# Reshaping a minibinder against elongation factor P

The target is bacterial elongation factor P.

Target sequence: MASISEFRRGMAIKLDNEIWIITEYQHVSPGNWRAMVRTRLKNAKTGRVAERTFRMTDQIDSVRLESREMQYLYESDGNLYFMDTKTYEQTFIPAEFLGDQKQFLKEGNTCTISFIDDKPITADLPFFIDYLIAEAEPGVRGDSTTNITKNAVIETGAKVQVPLFVNAGDTIRIDTRTGKYIERISKG

Starting minibinder: MAFAQGLSRRQIRIFFKRTRKLIHRFVQQLQKLRKGKGRKGHGKHKRKVERQITKQIRILEIMLKKSKNKKDRRRFARFIRMLRLILKLVEKQ

Predicted starting complex, target first:
């Protein structure tokens, strides 16, 4: 049981039999009246984002969430396998927990795996990861009216949009939350 | 070209499954090596695991060279990357 005064980023709560992570919160107090907290919540299993405002009268179930840093190994039979960076203990989660972000998961990357009662619930990728470009379309100018980006495939097999100057063999930085190109780190 | 044409789609799927099982086992050996530091036979066990991982990397490199299927080539490369990471960790034990 928790009160709204205990809210903080990263706190897990149970709502409607689902686990939600508080990603943002803001206390709102109109005048001298009762305090409320506006929150942004992320579903621990689906990654869906929702906004919810809580009042002092709301009953809030807090959940103890433990996190470990683990390295991604491989995918097998719809599951993603990880090993603890310190102990090398292995665990797995269903690939669907990552949804579209799975395509950005690179072997050896350290992810944060969240657990409730020793059961893994989700994995969070680093916000920015550098990738080798495996394939890129030719960069053609002058023939197109407004094409400023082109298709490329990074080393994980994911398709991304990159500037025309990016070629196979280059290393680029991607925002794993959006799939968008950030910058070229090196030329090949 | 004859060498690149030696395996069926089923045989390749079986090879991938076996490779994942090997990775699982190598990570178990890594865990055992971590726990067994300073014990008798640790160095011999470590060198054996290193040799086994190196052998598997060579097999995958050959498979990568022979393969023309882009999706398969990416899978081989990803397995090689993971095995090289595990080998590095074993070497530190």
């Amino acid at each position: 049981m928790a009160s709204i005064s205990e809210f903080r980023r990263g706190m897990a709560i149970k709502l409607d039999n689902e686990i939600w992570i508080i990603t943002e919160y803001q206390h709102v107090s109109p005048g001298n009246w009762r305090a409320m907290v506006r929150t942004r919540l992320k579903n621990a299993k689906t990654g869906r984002v929702a906004e919810r405002t809580f009042r002092m009268t709301d009953q809030i179930d807090s959940v103890r969430l433990e996190s470990r840093e683990m390295q991604y190994l491989y995918e097998s039979d719809g599951n993603l396998y990880f090993m603890d960076t310190k102990t090398y203990e292995q665990t797995f989660i269903p690939a669907e927990f990552l949804g579209d972000q799975k395509q950005f998961l690179k072997e050896g990357n350290t992810c944060t795996i969240s657990f409730i009662d020793d059961k893994p619930i989700t994995a969070d990728l680093p916000f920015f990861i550098d990738y080798l470009i495996a394939e890129a379309e030719p960069g053609v100018r002058g023939d197109s009216t407004t094409n400023i980006t082109k298709n490329a495939v990074i080393e994980t097999g994911a398709k991304v949009q990159v500037p025309l100057f990016v070629n196979a063999g280059d290393t680029i930085r991607i925002d794993t939350r959006t799939g968008k190109y950030i910058e070229r780190i090196s030329k090949g | 070209m004859a060498f690149a044409q030696g395996l069926s789609r089923r045989q390749i799927r079986i090879f991938f499954k076996r490779t994942r099982k090997l990775i699982h086992r190598f990570v178990q050996q890594l865990q055992k090596l971590r726990k067994g530091k300073g014990r008798k036979g640790h160095g011999k066990h470590k060198r054996k695991v290193e040799r086994q991982i190196t052998k598997q990397i060579r097999i995958l490199e050959i498979m990568l060279k022979k393969s023309k299927n882009k999706k398969d080539r990416r899978r081989f490369a990803r397995f090689i990357r993971m095995l090289r990471l595990i080998l590095k960790l074993v070497e530190k034990q």

The structures described here are computed, and every change in binding is a prediction rather than a measurement.

## Helix 3 and the target's glutamates

The first mutant carries R74L in the binder's helix 3, and it is predicted to bind more tightly than the starting design. The arginine formed a salt bridge with the target's E135. The leucine gives that up and only grazes A134, E155 and G157 of the target, while the binder's K70, already paired with E135, now also lies against that side chain. Perhaps K70 is enough to satisfy the glutamate, and a compact nonpolar residue sits here more easily than another long, charged one. This mutant becomes the incumbent.

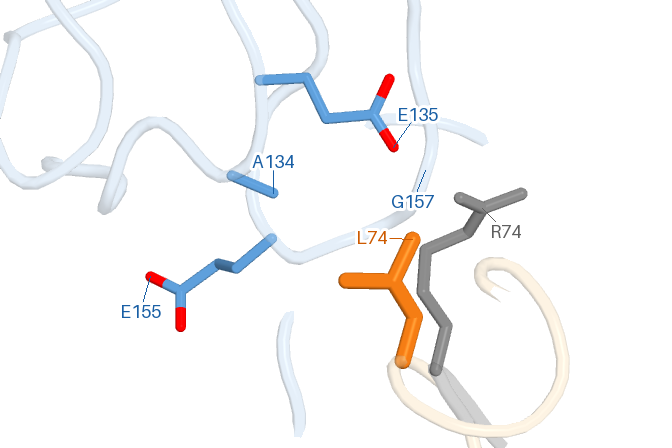
R74L near the target's A134, E135, E155 and G157, with the old side chain in gray, the new one in orange and target residues in blue. Each close-up shows one of several predicted models, with close polar atoms joined by dashes; some don't hold up in repeat predictions, and the text doesn't count them.

Further along helix 3, R81M and L85Y together give a much poorer predicted binder. R81 lay against the target's K106 and made salt bridges with E107 and E155, whereas methionine holds no steady contact. At binder position 85, a leucine that brushed the target's G108 becomes a tyrosine that rests on Q71 and hydrogen bonds to it. Elsewhere, the binder's K70 loses its packing with E135, and its R78 loses a hydrogen bond to the backbone of the target's L105. Removing a positive charge from between glutamates is a plausible cost, but the bulky ring could be responsible too. Neither replacement is kept.

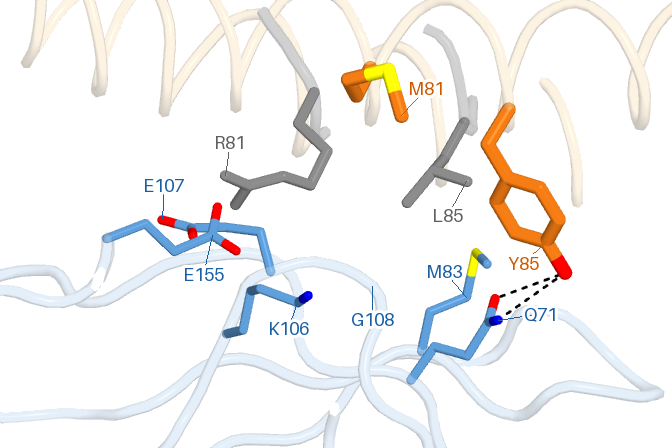
R81M and L85Y with the target's Q71, M83, K106, E107, G108 and E155.

## Helix 2, away from the target

With G43E in helix 2, predicted affinity is lower than the incumbent's. Neither the glycine nor the glutamate has a steady contact with the target, yet the interface shifts. The binder's R20 and Q31 gain hydrogen bonds to the target backbone at E75 and Y88, respectively, while its R78 lets go of the L105 backbone and no longer lies against T156. The effect is presumably indirect, and the contacts do not show how it arises. Glycine stays.

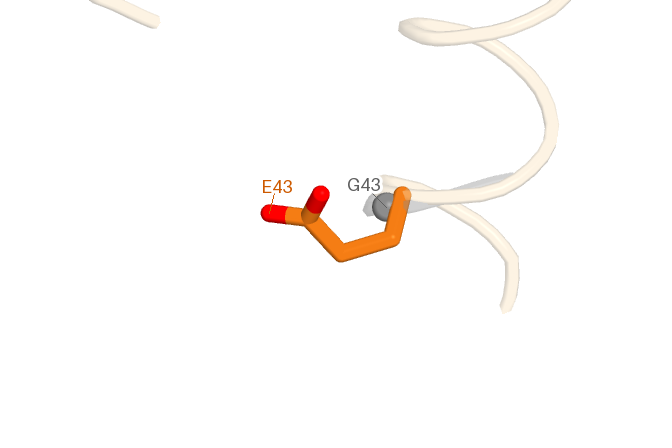
G43E, with no target residue close enough to be drawn.

## Helix 1 at the target's Y88

The replacement L30Y, in helix 1, sharply reduces predicted binding. In the incumbent, this leucine nestles against the ring of the target's Y88. The mutant cannot be placed on the target with confidence, so its contacts are unknown. A reasonable inference is that the site suits a moderate aliphatic side chain and has no room for a rigid aromatic ring. The incumbent keeps L30.

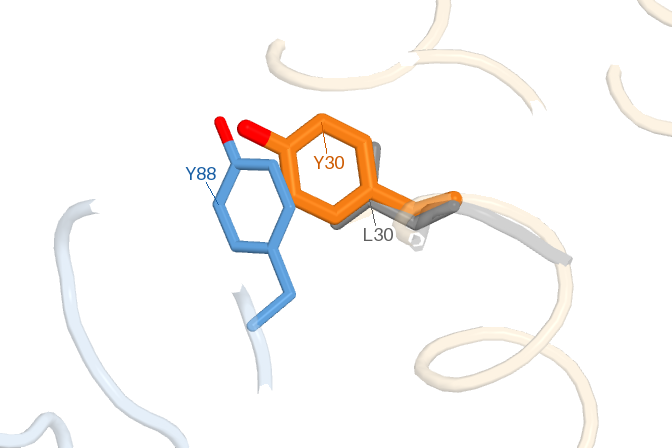
L30Y beside the target's Y88, with the mutant laid onto the earlier design's pose.

## Helices 2 and 3 near the target's L73 and Y74

Combining L60V in helix 2 with M82V in helix 3 yields a better predicted binder. Position 60 has no steady target contact as either residue. At position 82, valine lies against the target's L73 and E107, just as methionine did. The binder's R81 gains packing against E107, and its V27 loses touch with L73. A shorter, less flexible side chain at 82 may let helix 3 settle more snugly, although L60V could be acting through the binder's own fold, and the credit cannot be divided. Both replacements pass into the new incumbent.

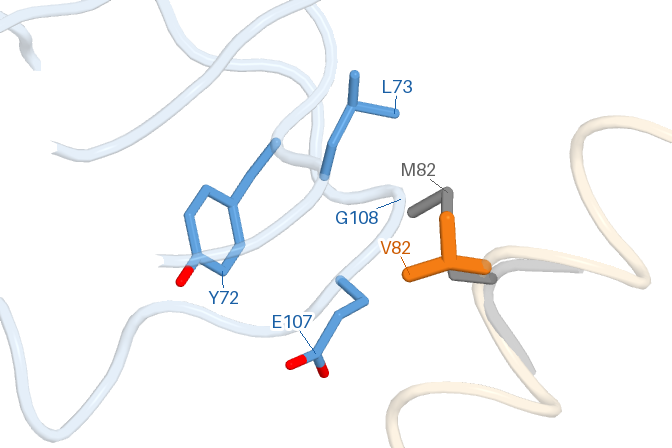
M82V with the target's Y72, L73, E107 and G108.

When E50I in helix 2 is paired with F79Y in helix 3, predicted binding is essentially unchanged. Position 50 stays clear of the target before and after. F79 also had no steady contact, and the tyrosine just reaches the target's Y74, apparently too lightly to matter. Neither is carried forward.

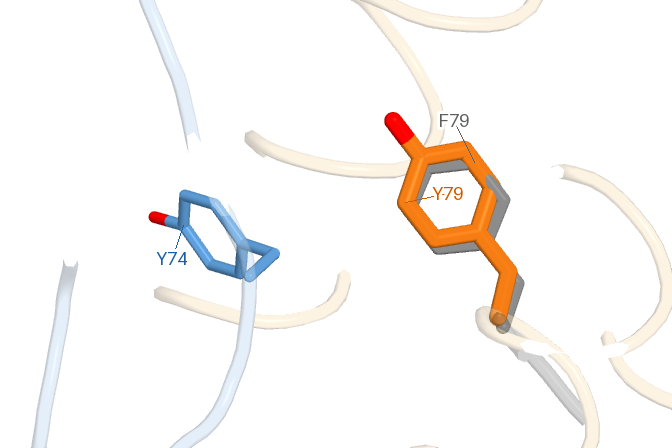
F79Y near the target's Y74.

## The edge of the helix 1 contact

The R34A mutant is predicted to bind about as tightly as the incumbent. The arginine lay across the target's T87 and Y88, and alanine keeps only the contact with Y88. The long side chain and its charge therefore seem to add little here. With no gain, R34 remains.

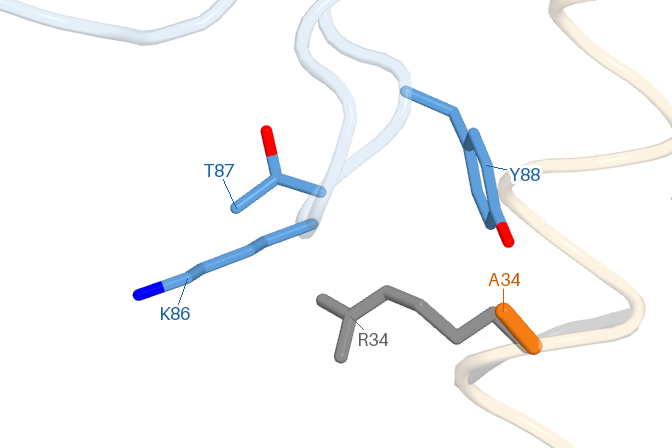
R34A with the target's K86, T87 and Y88.

## The charged residues of helix 3

K70L, together with another try of F79Y, leaves predicted affinity about where it was. The binder's K70 had a salt bridge to the target's E135, which leucine replaces with simple packing, and Y79 again skims the target's Y74. The binder's R78 trades its hydrogen bond to the L105 backbone for one to the E155 backbone and stops lying against T156. Its R81 loses the salt bridge to E107. These polar contacts can evidently rearrange at little net cost, and the incumbent stands.

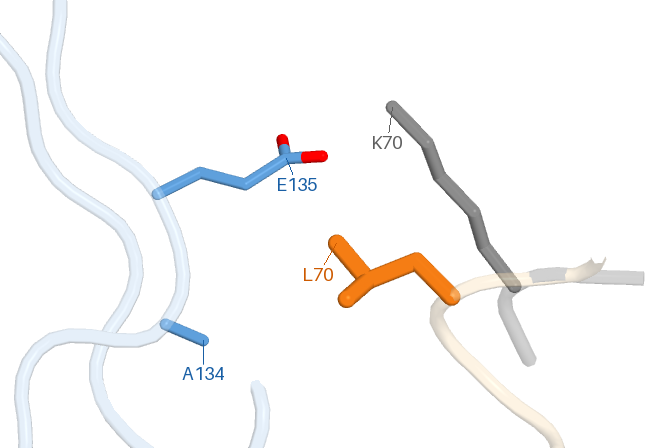
K70L beside the target's A134 and E135.

R78G makes no appreciable difference to predicted binding. This is surprising, because the arginine hydrogen bonded to the target backbone at L105 and T156, lay against E107 and T156, and formed a salt bridge with E107. Glycine retains only a faint touch on E107, and the binder's R81 loses its packing there as well. The contacts do not explain this tolerance, though the cost of immobilizing and desolvating an arginine may offset much of what it gains. R78 is retained.

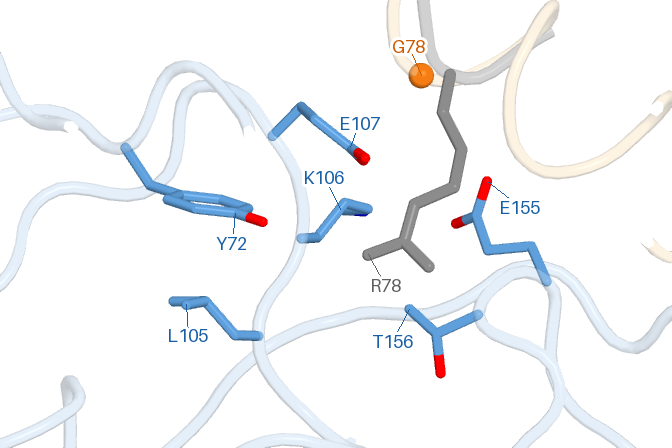
R78G with the target's Y72, L105, K106, E107, E155 and T156.

Bringing back K70L, this time with Q29D in helix 1, gives neither a better nor a poorer predicted binder. Position 29 has no steady target contact as glutamine or aspartate. L70 once more rests against the target's E135 in place of the salt bridge, which strengthens the suspicion that this ion pair is dispensable. The incumbent takes neither replacement.

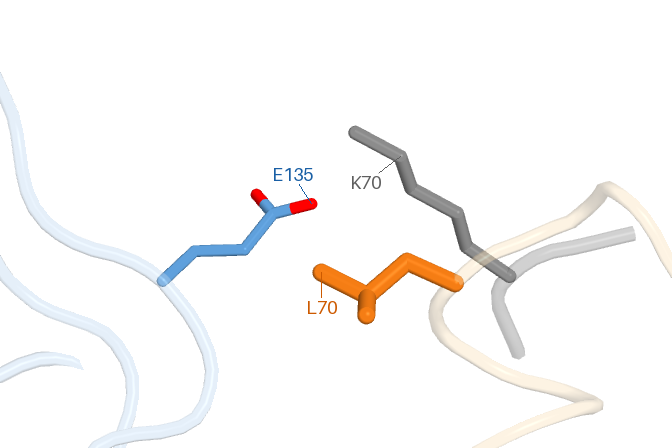
K70L next to the target's E135.

## The binder's leucines at 30 and 85

A mutant with L30F in helix 1 and L85E in helix 3 is predicted to bind far more weakly. In the incumbent, L30 rests on the target's Y88, and L85 now sits against the target's Q71. The mutant has no reliable placement, so no new contacts can be described. An aromatic ring at 30 would fit the crowding suspected with L30Y, but a charge at the nonpolar position 85 could also be costly, and the effects cannot be separated. Both leucines stay.

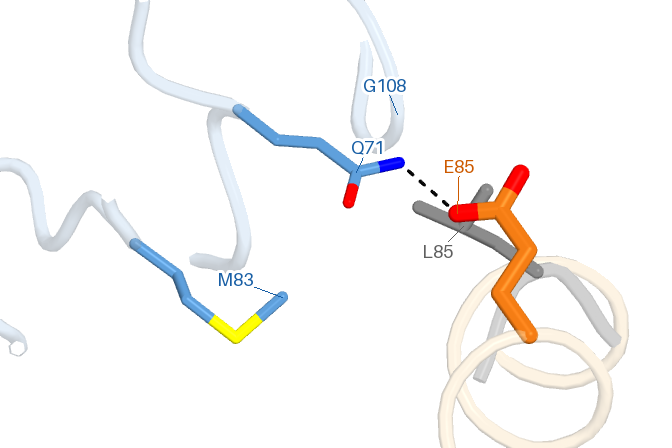
L85E with the target's Q71, M83 and G108.

For L85M alone, predicted affinity holds roughly level. Methionine keeps the leucine's contact with the target's Q71 and extends to M83 and G108. The site seems to accept a flexible nonpolar chain, but the wider contact brings no predicted advantage, and the replacement is not adopted.

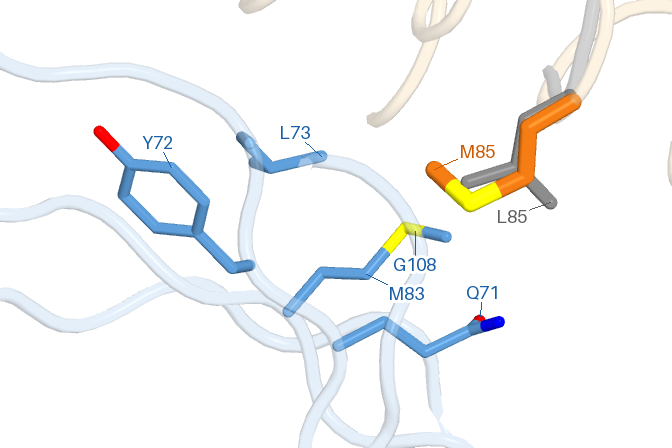
L85M with the target's Q71, Y72, L73, M83 and G108.

## The binder's N-terminus

M1Q leaves predicted binding much the same. The residue sits in a loop at the start of the chain and makes no steady target contact in either form, so there is little at the interface for it to alter. M1 stays.

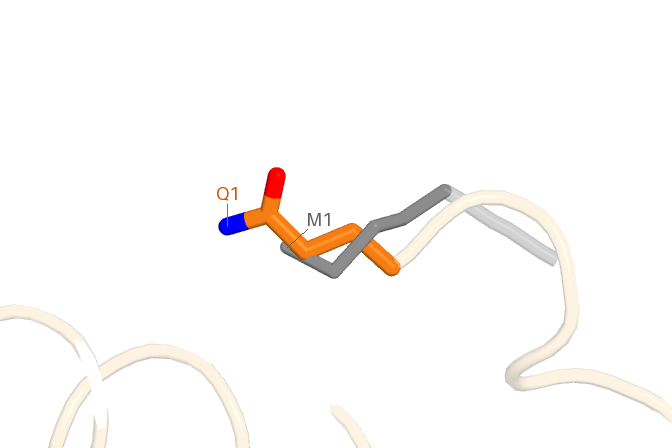
M1Q, with no target residue near enough to appear.

## Around the target's Q90 and E135

With H24Y in helix 1 and L74I in helix 3, the design is about as good a predicted binder as the incumbent. Tyrosine preserves the histidine's backbone hydrogen bond and packing with the target's Q90 but loses the side-chain hydrogen bond. The binder's L74, which in the incumbent lies against the target's E155, becomes an isoleucine that only grazes E155, T156 and G157. The binder's R81 also loses its packing with K106 and E107. Unless the replacements offset each other, both positions have some latitude. Neither change is kept.

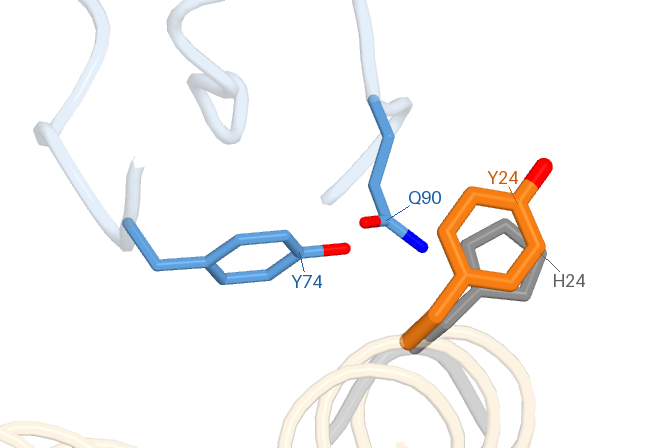
H24Y with the target's Y74 and Q90.

The charge reversal K70E has no clear effect on predicted affinity. It turns the salt bridge with the target's E135 into a close approach of like charges, which would ordinarily be unfavorable. Together with the K70L mutants, this suggests that the pairing counts for little, perhaps because water screens it. The incumbent keeps K70.

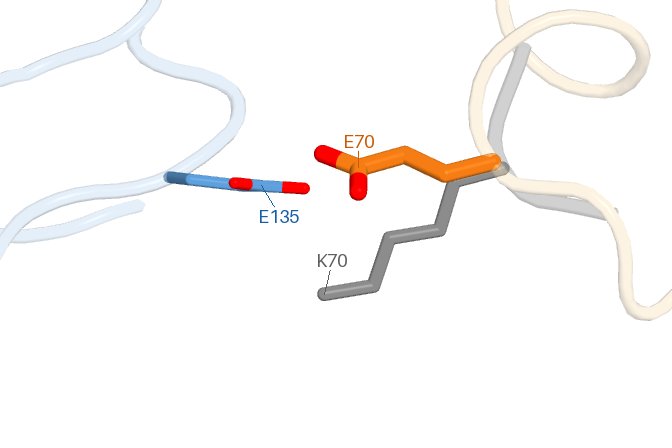
K70E beside the target's E135.

## What this target wants from a binder

The best design overall carries L60V, R74L and M82V. It is predicted to bind much more tightly than the starting design, and its modelled interface is confident.

Final sequence: MAFAQGLSRRQIRIFFKRTRKLIHRFVQQLQKLRKGKGRKGHGKHKRKVERQITKQIRIVEIMLKKSKNKKDRLRFARFIRVLRLILKLVEKQ

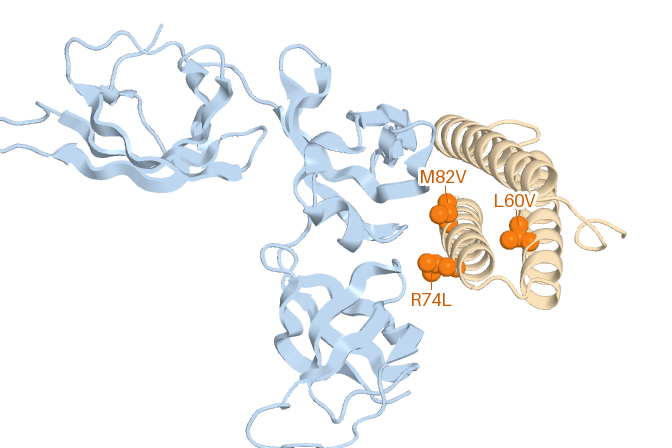
The whole final complex, with the target in pale blue, the binder in pale orange and the side chains that differ from the start as orange spheres.

Helices 1 and 3 carry the interface. On helix 1, the predictions favor leucine at 30 against the target's Y88. Nearby, the binder's R20 and I23 meet the target's Y74, V27 lies against M83, Y88 and Q90, and Q31 touches Y88, though none of these was varied. H24 hydrogen bonds to the target's Q90, but tyrosine appears to be tolerated in its place.

On helix 3, the predictions favor nonpolar side chains of modest size: leucine over arginine at 74, valine at 82 against the target's L73 and E107 (tested only alongside L60V), and leucine or methionine at 85 beside the target's Q71. R81, which bridges the target's E107 and E155, is prudent to keep, although it was never replaced alone. The binder's R34, K70 and R78 can each be replaced with little predicted effect, so a salt bridge or hydrogen bond in a model is no proof that a residue is needed.

The predictions argue against an aromatic ring at binder position 30, most directly tyrosine, and against glutamate at 43, even though that position lies off the interface. Tyrosine or glutamate at 85 and methionine at 81 also call for caution, with the caveat that each fared badly only in combination with another replacement.